Student: What surface does the binder cover on this bacterial ACT domain-containing protein?

The target sequence is: MKKIQIAGLRQALHLSQIEILSLPGGTRALARVLDPLAESGINLEFVAFHGGPKVSPDLILGVHRNQVVATLGLLKGKTEEGRALEIRCREPAGMISLFPHGNRPAVVGDFLAAFREAEVDIWALGFSLSALSALGEESRIPRVLVALKDFFELAG

The starting binder, an 83-residue minibinder, is: NESKPFYFENKEEGEEVLKELEELLKKATPKQKKDIQKVIEKAKEFIKLIADSDGLLGVLFELSIDDDDDSLSLQITLRDVSN

Co-folded model of the target and the binder:
Amino acid sequence: MKKIQIAGLRQALHLSQIEILSLPGGTRALARVLDPLAESGINLEFVAFHGGPKVSPDLILGVHRNQVVATLGLLKGKTEEGRALEIRCREPAGMISLFPHGNRPAVVGDFLAAFREAEVDIWALGFSLSALSALGEESRIPRVLVALKDFFELAG
Amino acid sequence: NESKPFYFENKEEGEEVLKELEELLKKATPKQKKDIQKVIEKAKEFIKLIADSDGLLGVLFELSIDDDDDSLSLQITLRDVSN
Repeated sequence: MKKIQIAGLRQALHLSQIEILSLPGGTRALARVLDPLAESGINLEFVAFHGGPKVSPDLILGVHRNQVVATLGLLKGKTEEGRALEIRCREPAGMISLFPHGNRPAVVGDFLAAFREAEVDIWALGFSLSALSALGEESRIPRVLVALKDFFELAG
Repeated sequence: NESKPFYFENKEEGEEVLKELEELLKKATPKQKKDIQKVIEKAKEFIKLIADSDGLLGVLFELSIDDDDDSLSLQITLRDVSN
């Protein structure tokens, strides 16, 4: 079996997934939602945004479980806009990040296949410039790491 | 039953939820006790958040046990309770 060579795999545990559903104001609202988190030093382990020009998007965040209440306090705030946000959290969450993905469909396909082999649901999937990341149930993440070794090989 | 709900929108209701969680803790297995204790500490944090909201926010906790590995998970929903 040919394995895809990658530079690294990273696991983050003890996370909470925070979903902000149907974000009012679309893309313009992203800065208003995220700026208070950045100013307060909330570490976003995961961020994914899915939407289009005609769709109110969902925003998915991953933060350490110890920062959930602080994060929610900042998101809800004292404004009418913050109070109107529909927010749902799931914990405990874990994250797996693979890098680099190289914009290669085969990397994405095999990453997803590892989750399927491990029988672990993906709660959220996200891309950065170099990393492919997924959130899932924390207790299941180690199974995915084992399965990933069937598809990927660390270079070096 | 896939999840067990606990809802509160003020400090008094939150204290009642804490009592319910403490009773659940007494009946729990050793593995579940560790997880339920984390839920109790989380509930205390949300009670403070709710108290600071001047009655504008409510919190729904939904606890479930994973059939596969017996782990406890928590889903939290914040609700705007303004009149």

Tutor: It covers a helix and a neighboring strand. The binder's second helix lies against target Val69 and Leu72, while its third strand pairs with the backbone of target Ile87, Cys89 and Glu91. Nearby, binder aspartates face target Arg140 and Arg143. Every structure and binding effect we discuss is inferred by computation, not measured.

Student: What happens if we change binder Ser71 to Tyr?

Tutor: That is expected to reduce affinity. The serine, on the third strand, hydrogen bonds to target Glu137, and with tyrosine the binder has no reliable modelled placement. The ring may be too bulky here. The starting design remains our reference.

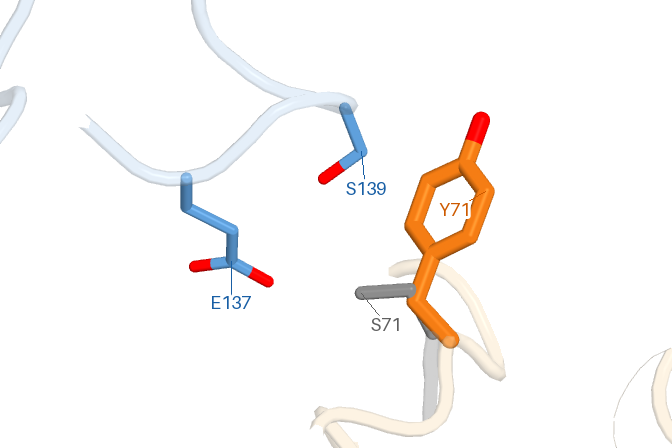
Binder Ser71 to Tyr near target Glu137 and Ser139, with the old side chain gray, the new one orange and target residues blue. Each close-up shows one of several predicted models, with close polar atoms joined by dashes; the text goes by what most predictions agree on, which may be fewer bonds.

Student: And binder Ser71 to Asp?

Tutor: Predicted affinity is about the same. The hydrogen bond to target Glu137 gives way to one with target Ser139, and the new negative charge sits close to Glu137. A small polar residue seems to fit, though repulsion may offset the new bond. We keep serine.

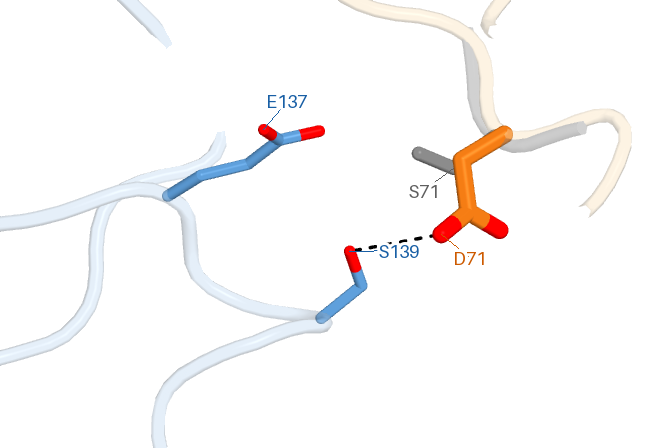
Binder Ser71 to Asp, beside target Glu137 and Ser139.

Student: On the second helix, what about binder Lys42 to Thr?

Tutor: A large predicted loss. The lysine hydrogen bonds to the backbone of target Arg65 and forms a salt bridge with target Glu91, linking the target's helix and strand. Threonine is short and uncharged, so it presumably does neither, and the binder's position becomes uncertain.

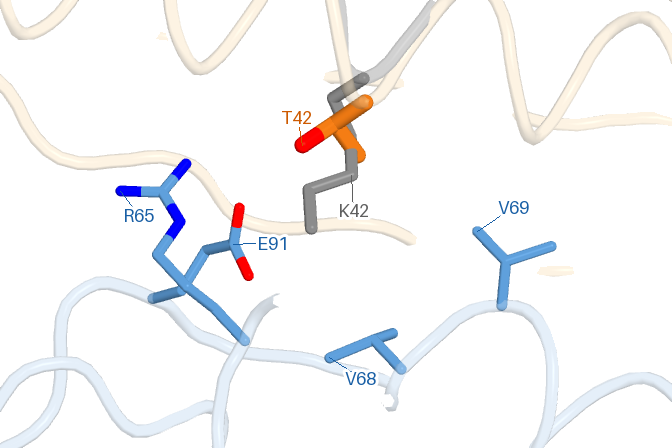
Binder Lys42 to Thr, with target Arg65, Val68, Val69 and Glu91.

Student: Suppose we combine binder Phe46 to Glu with Asp69 to Leu.

Tutor: The pair is expected to reduce affinity sharply. Phe46, on the second helix, rests against target Val69 and Leu72, and the loop residue Asp69 hydrogen bonds to target Ser139. The variant has no dependable docked structure. A charge against a hydrophobic patch could be costly, as could losing the hydrogen bond, but we cannot separate the two.

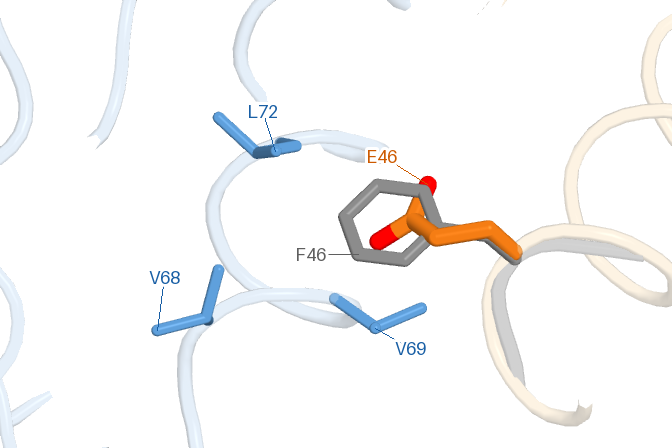
Binder Phe46 to Glu, laid onto the earlier design's pose near target Val68, Val69 and Leu72.

Student: How about binder Phe46 to Ile together with Gln75 to Glu?

Tutor: This brings a predicted gain. On the third strand, Gln75 lay against target Arg90; the glutamate keeps that contact and adds packing and a salt bridge with target Arg88. Ile46 only grazes target Val69 and Leu72, while binder Leu49 shifts from Val69 to target Leu72 and Gly73. Binder Lys42 now also leans on target Glu91, though binder Leu56 and Ile76 lose packing with target Arg83 and Cys89, respectively. An acid beside two arginines is a plausible benefit, but neither substitution is tested alone. Both enter the reference.

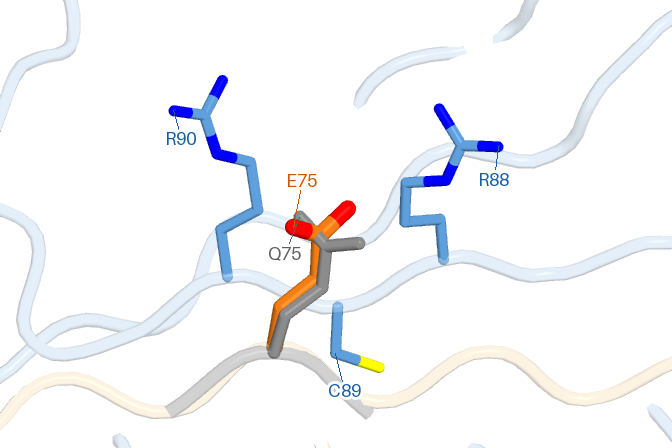
Binder Gln75 to Glu, with target Arg88, Cys89 and Arg90.

Student: From that reference, what does binder Lys42 to Ala do?

Tutor: Affinity is expected to fall steeply. A methyl group cannot replace the lysine's hydrogen bond to target Arg65 or its packing and salt bridge with target Glu91. As with threonine, no convincing complex emerges, which suggests that these contacts anchor the binder.

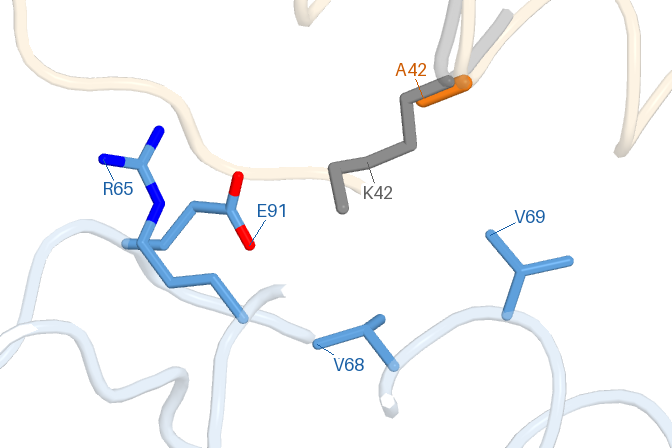
Binder Lys42 to Ala, laid onto the earlier design's pose among target Arg65, Val68, Val69 and Glu91.

Student: What if the binder takes Lys42 to His, Leu72 to Met and Leu74 to Lys?

Tutor: The predicted loss is large. In the reference, binder Leu72 just brushes target Pro92, and binder Leu74, on the same strand, lies against target Glu91 and pairs with its backbone. The variant's placement is unreliable. Histidine is shorter than lysine and mostly neutral, so it may fail to hold Glu91, but either strand substitution could contribute.

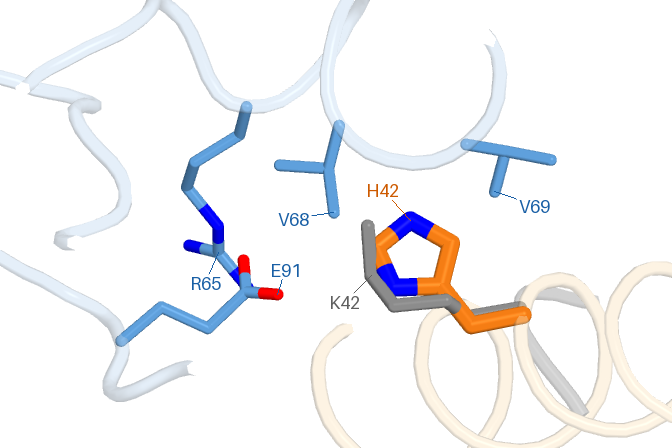
Binder Lys42 to His, shown with target Arg65, Val68, Val69 and Glu91.

Student: Further along the third strand, what about binder Arg79 to Phe?

Tutor: It is expected to reduce affinity. Arginine forms a salt bridge with target Glu86, whereas phenylalanine finds no lasting partner. Elsewhere, binder Ile46 gains packing with target Val69, and binder Leu56 and Asp80 with target Arg83, but binder Leu49 leaves target Leu72 and Gly73. A flexible, positive side chain probably suits the acidic neighbor better. The reference stands.

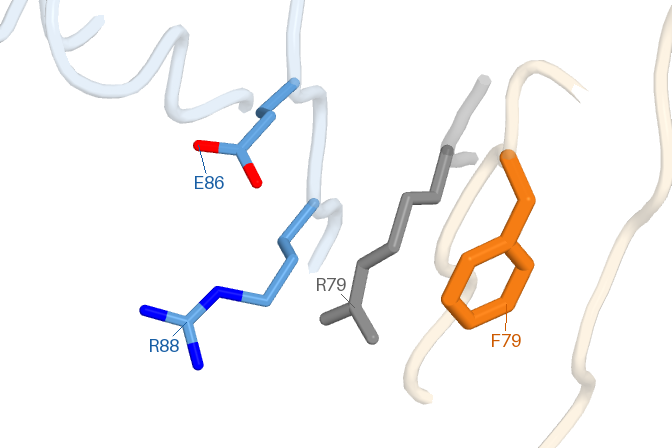
Binder Arg79 to Phe, next to target Glu86 and Arg88.

Student: And binder Glu45 to Leu, Ile46 to Val and Leu74 to Asp together?

Tutor: They are expected to reduce affinity greatly. In the reference, Glu45 rests on target Val69, Ile46 lightly touches target Val69 and Leu72, and Leu74 lies along target Glu91. The variant yields no trustworthy arrangement. Aspartate could repel Glu91, and it favors strands less than leucine does, but its share of the effect is unknown.

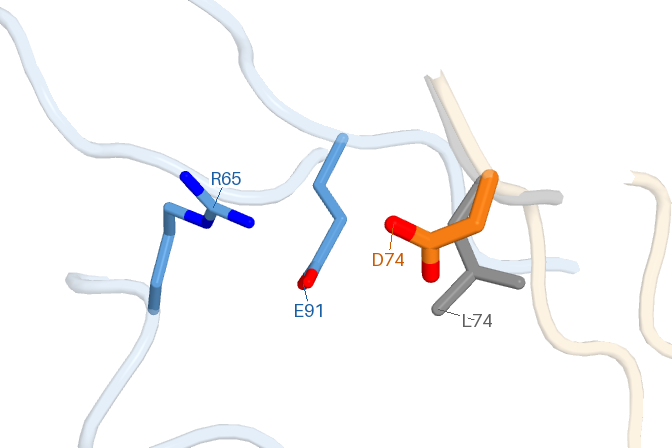
Binder Leu74 to Asp, laid onto the earlier design's pose near target Arg65 and Glu91.

Student: What does binder Leu56 to Glu do?

Tutor: There is essentially no predicted change. This loop leucine has no persistent target contact in the reference, and neither does the glutamate, which probably explains the tolerance. Leucine stays.

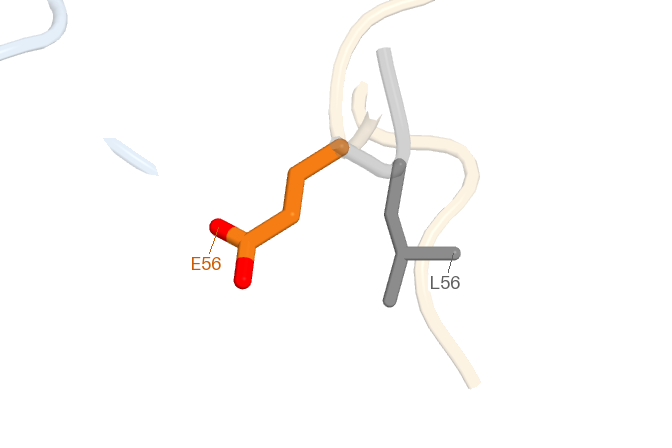
Binder Leu56 to Glu, with no target residue close enough to be drawn.

Student: What about Ser73 to Thr, Leu78 to Ile and Arg79 to Lys, all on the binder's third strand?

Tutor: Together they are expected to enhance affinity. Ser73 skims target Glu91 and Pro92, and threonine extends that light contact to target Arg90, Trp123 and Glu137. Ile78 keeps the packing with target Leu72 and the backbone bond to target Ile87, but loses target Lys76. Lys79 rests against target Glu86 without the earlier salt bridge. Binder Ser71 picks up a hydrogen bond to Glu137, while binder Glu75 slips off Arg90.

These contacts give no clear explanation. Threonine and isoleucine are beta-branched and favor strands, which may help, but no single substitution can be credited. This variant becomes the reference.

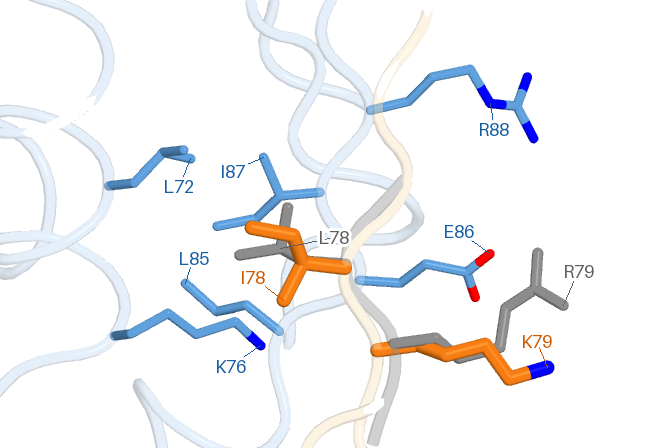
Binder Leu78 to Ile and Arg79 to Lys, with target Leu72, Lys76, Glu86 and Ile87 among the residues drawn.

Student: How does binder Lys42 to Arg fare?

Tutor: The result is a predicted gain. Arginine preserves the hydrogen bond to the target Arg65 backbone and the salt bridge with target Glu91, and its packing moves from Glu91 to target Val68. It also comes near Arg65's positive charge, apparently at a tolerable cost. Its longer reach and broad charged tip may span this site better. Arg42 is carried forward.

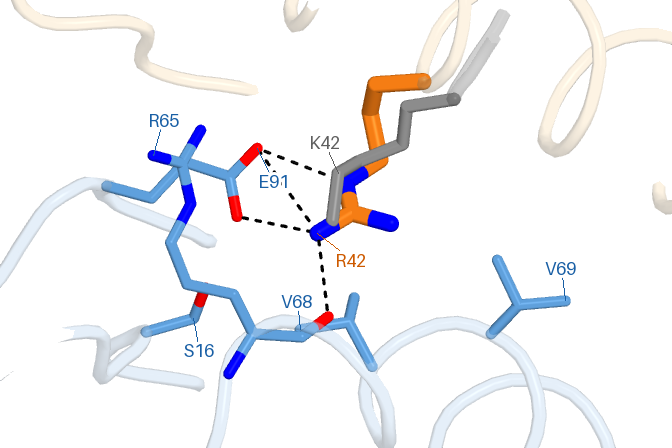
Binder Lys42 to Arg, with target Ser16, Arg65, Val68, Val69 and Glu91.

Student: What follows from binder Gln32 to Glu, Asp52 to Lys and Asp54 to Gly?

Tutor: Affinity is expected to drop. Position 32, on the second helix, has no stable target contact either way. Asp52, later in that helix, grazes target Lys78, and Asp54, in the next loop, grazes target Lys78 and Arg83. Those contacts vanish, as does binder Asp68's salt bridge with target Arg143. Removing acids near basic residues may weaken attraction, though such faint contacts make this tentative. We keep the reference.

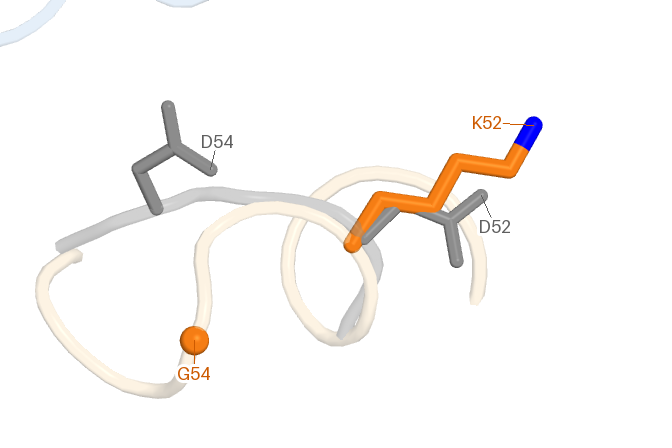
Binder Asp54 to Gly and Asp52 to Lys, with the old binder laid onto the new pose and no target residue close enough to be drawn.

Student: And binder Arg42 to Ala?

Tutor: That carries a large predicted loss. Alanine retains none of the contacts with target Arg65, Val68 and Glu91. Farther away, binder Asp68 loses its salt bridge with target Arg143, and binder Ser71 a hydrogen bond to target Ser139. Every variant here points to a need for a long, positive side chain.

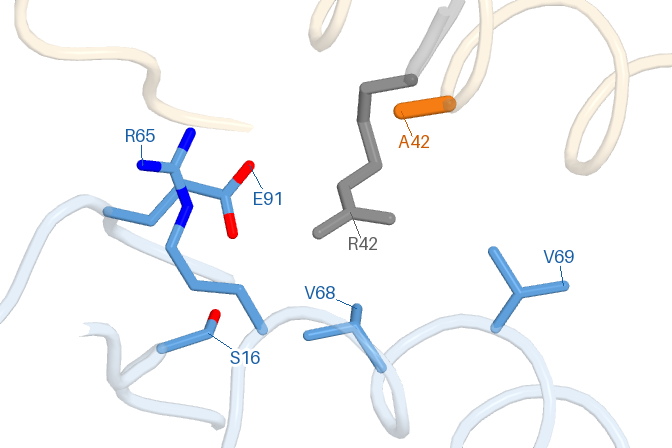
Binder Arg42 to Ala, with target Ser16, Arg65, Val68, Val69 and Glu91.

Student: What about binder Leu49 to Ile?

Tutor: Expected affinity is practically unchanged. From the second helix, both side chains sit against target Leu72, so either hydrophobic shape seems adequate. The reference keeps leucine.

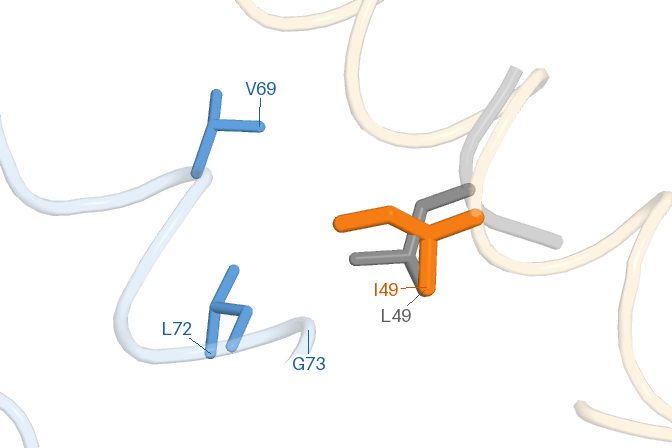
Binder Leu49 to Ile, facing target Val69, Leu72 and Gly73.

Student: And binder Glu45 to Leu by itself?

Tutor: It is expected to reduce affinity. Both residues lie against target Val69, and the only contact lost is the distant salt bridge between binder Asp68 and target Arg143. The local contacts do not explain the result. Glutamate stays.

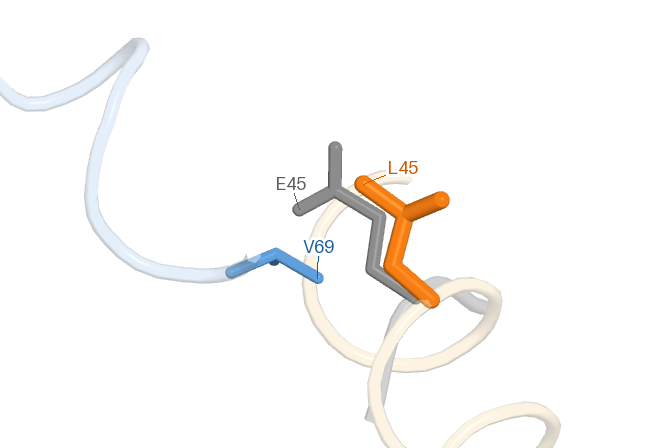
Binder Glu45 to Leu, beside target Val69.

Student: Which design is best overall?

Tutor: The current reference, with a confidently modelled interface and a large predicted gain over the start. It carries Lys42 to Arg, Phe46 to Ile, Ser73 to Thr, Gln75 to Glu, Leu78 to Ile and Arg79 to Lys.

Its sequence is: NESKPFYFENKEEGEEVLKELEELLKKATPKQKKDIQKVIERAKEIIKLIADSDGLLGVLFELSIDDDDDSLTLEITIKDVSN

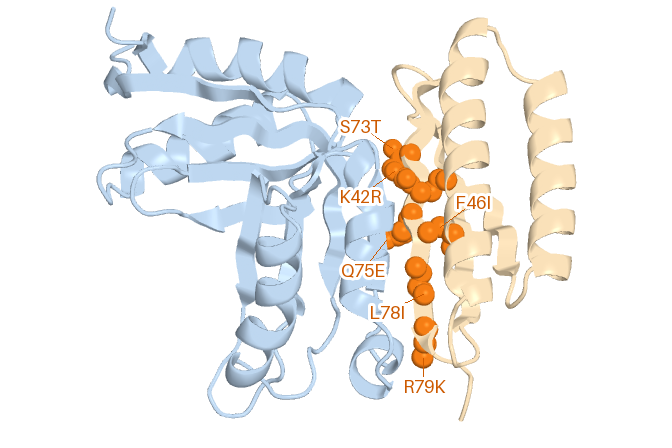
The whole final complex, with the target pale blue, the binder pale orange and side chains that differ from the start as orange spheres.

Student: So what does this target want from a binder?

Tutor: Above all, the predictions favor a long, positive residue at binder position 42, preferably arginine, joining target Glu91 to the Arg65 backbone. They favor a strand whose positions 74, 76 and 78 pair with target Glu91, Cys89 and Ile87, and aliphatic residues at binder 49 and 78 against target Leu72.

Around that core, the favored design sets binder Glu75 against target Arg88, Lys79 beside target Glu86, and Thr73 against target Trp123 and Glu137, although these substitutions arrive in groups. Binder Asp66 and Asp68 meet target Arg140 and Arg143, and binder Asp80 meets target Arg83. Binder 71 is best kept small and polar.

In the binder, the predictions argue against short or neutral residues at 42, tyrosine at 71, phenylalanine at 79, and leucine in place of Glu45. Charges at 46 or 74 and removal of the acids at 52 and 54 also look unfavorable, though that evidence comes only from combined substitutions.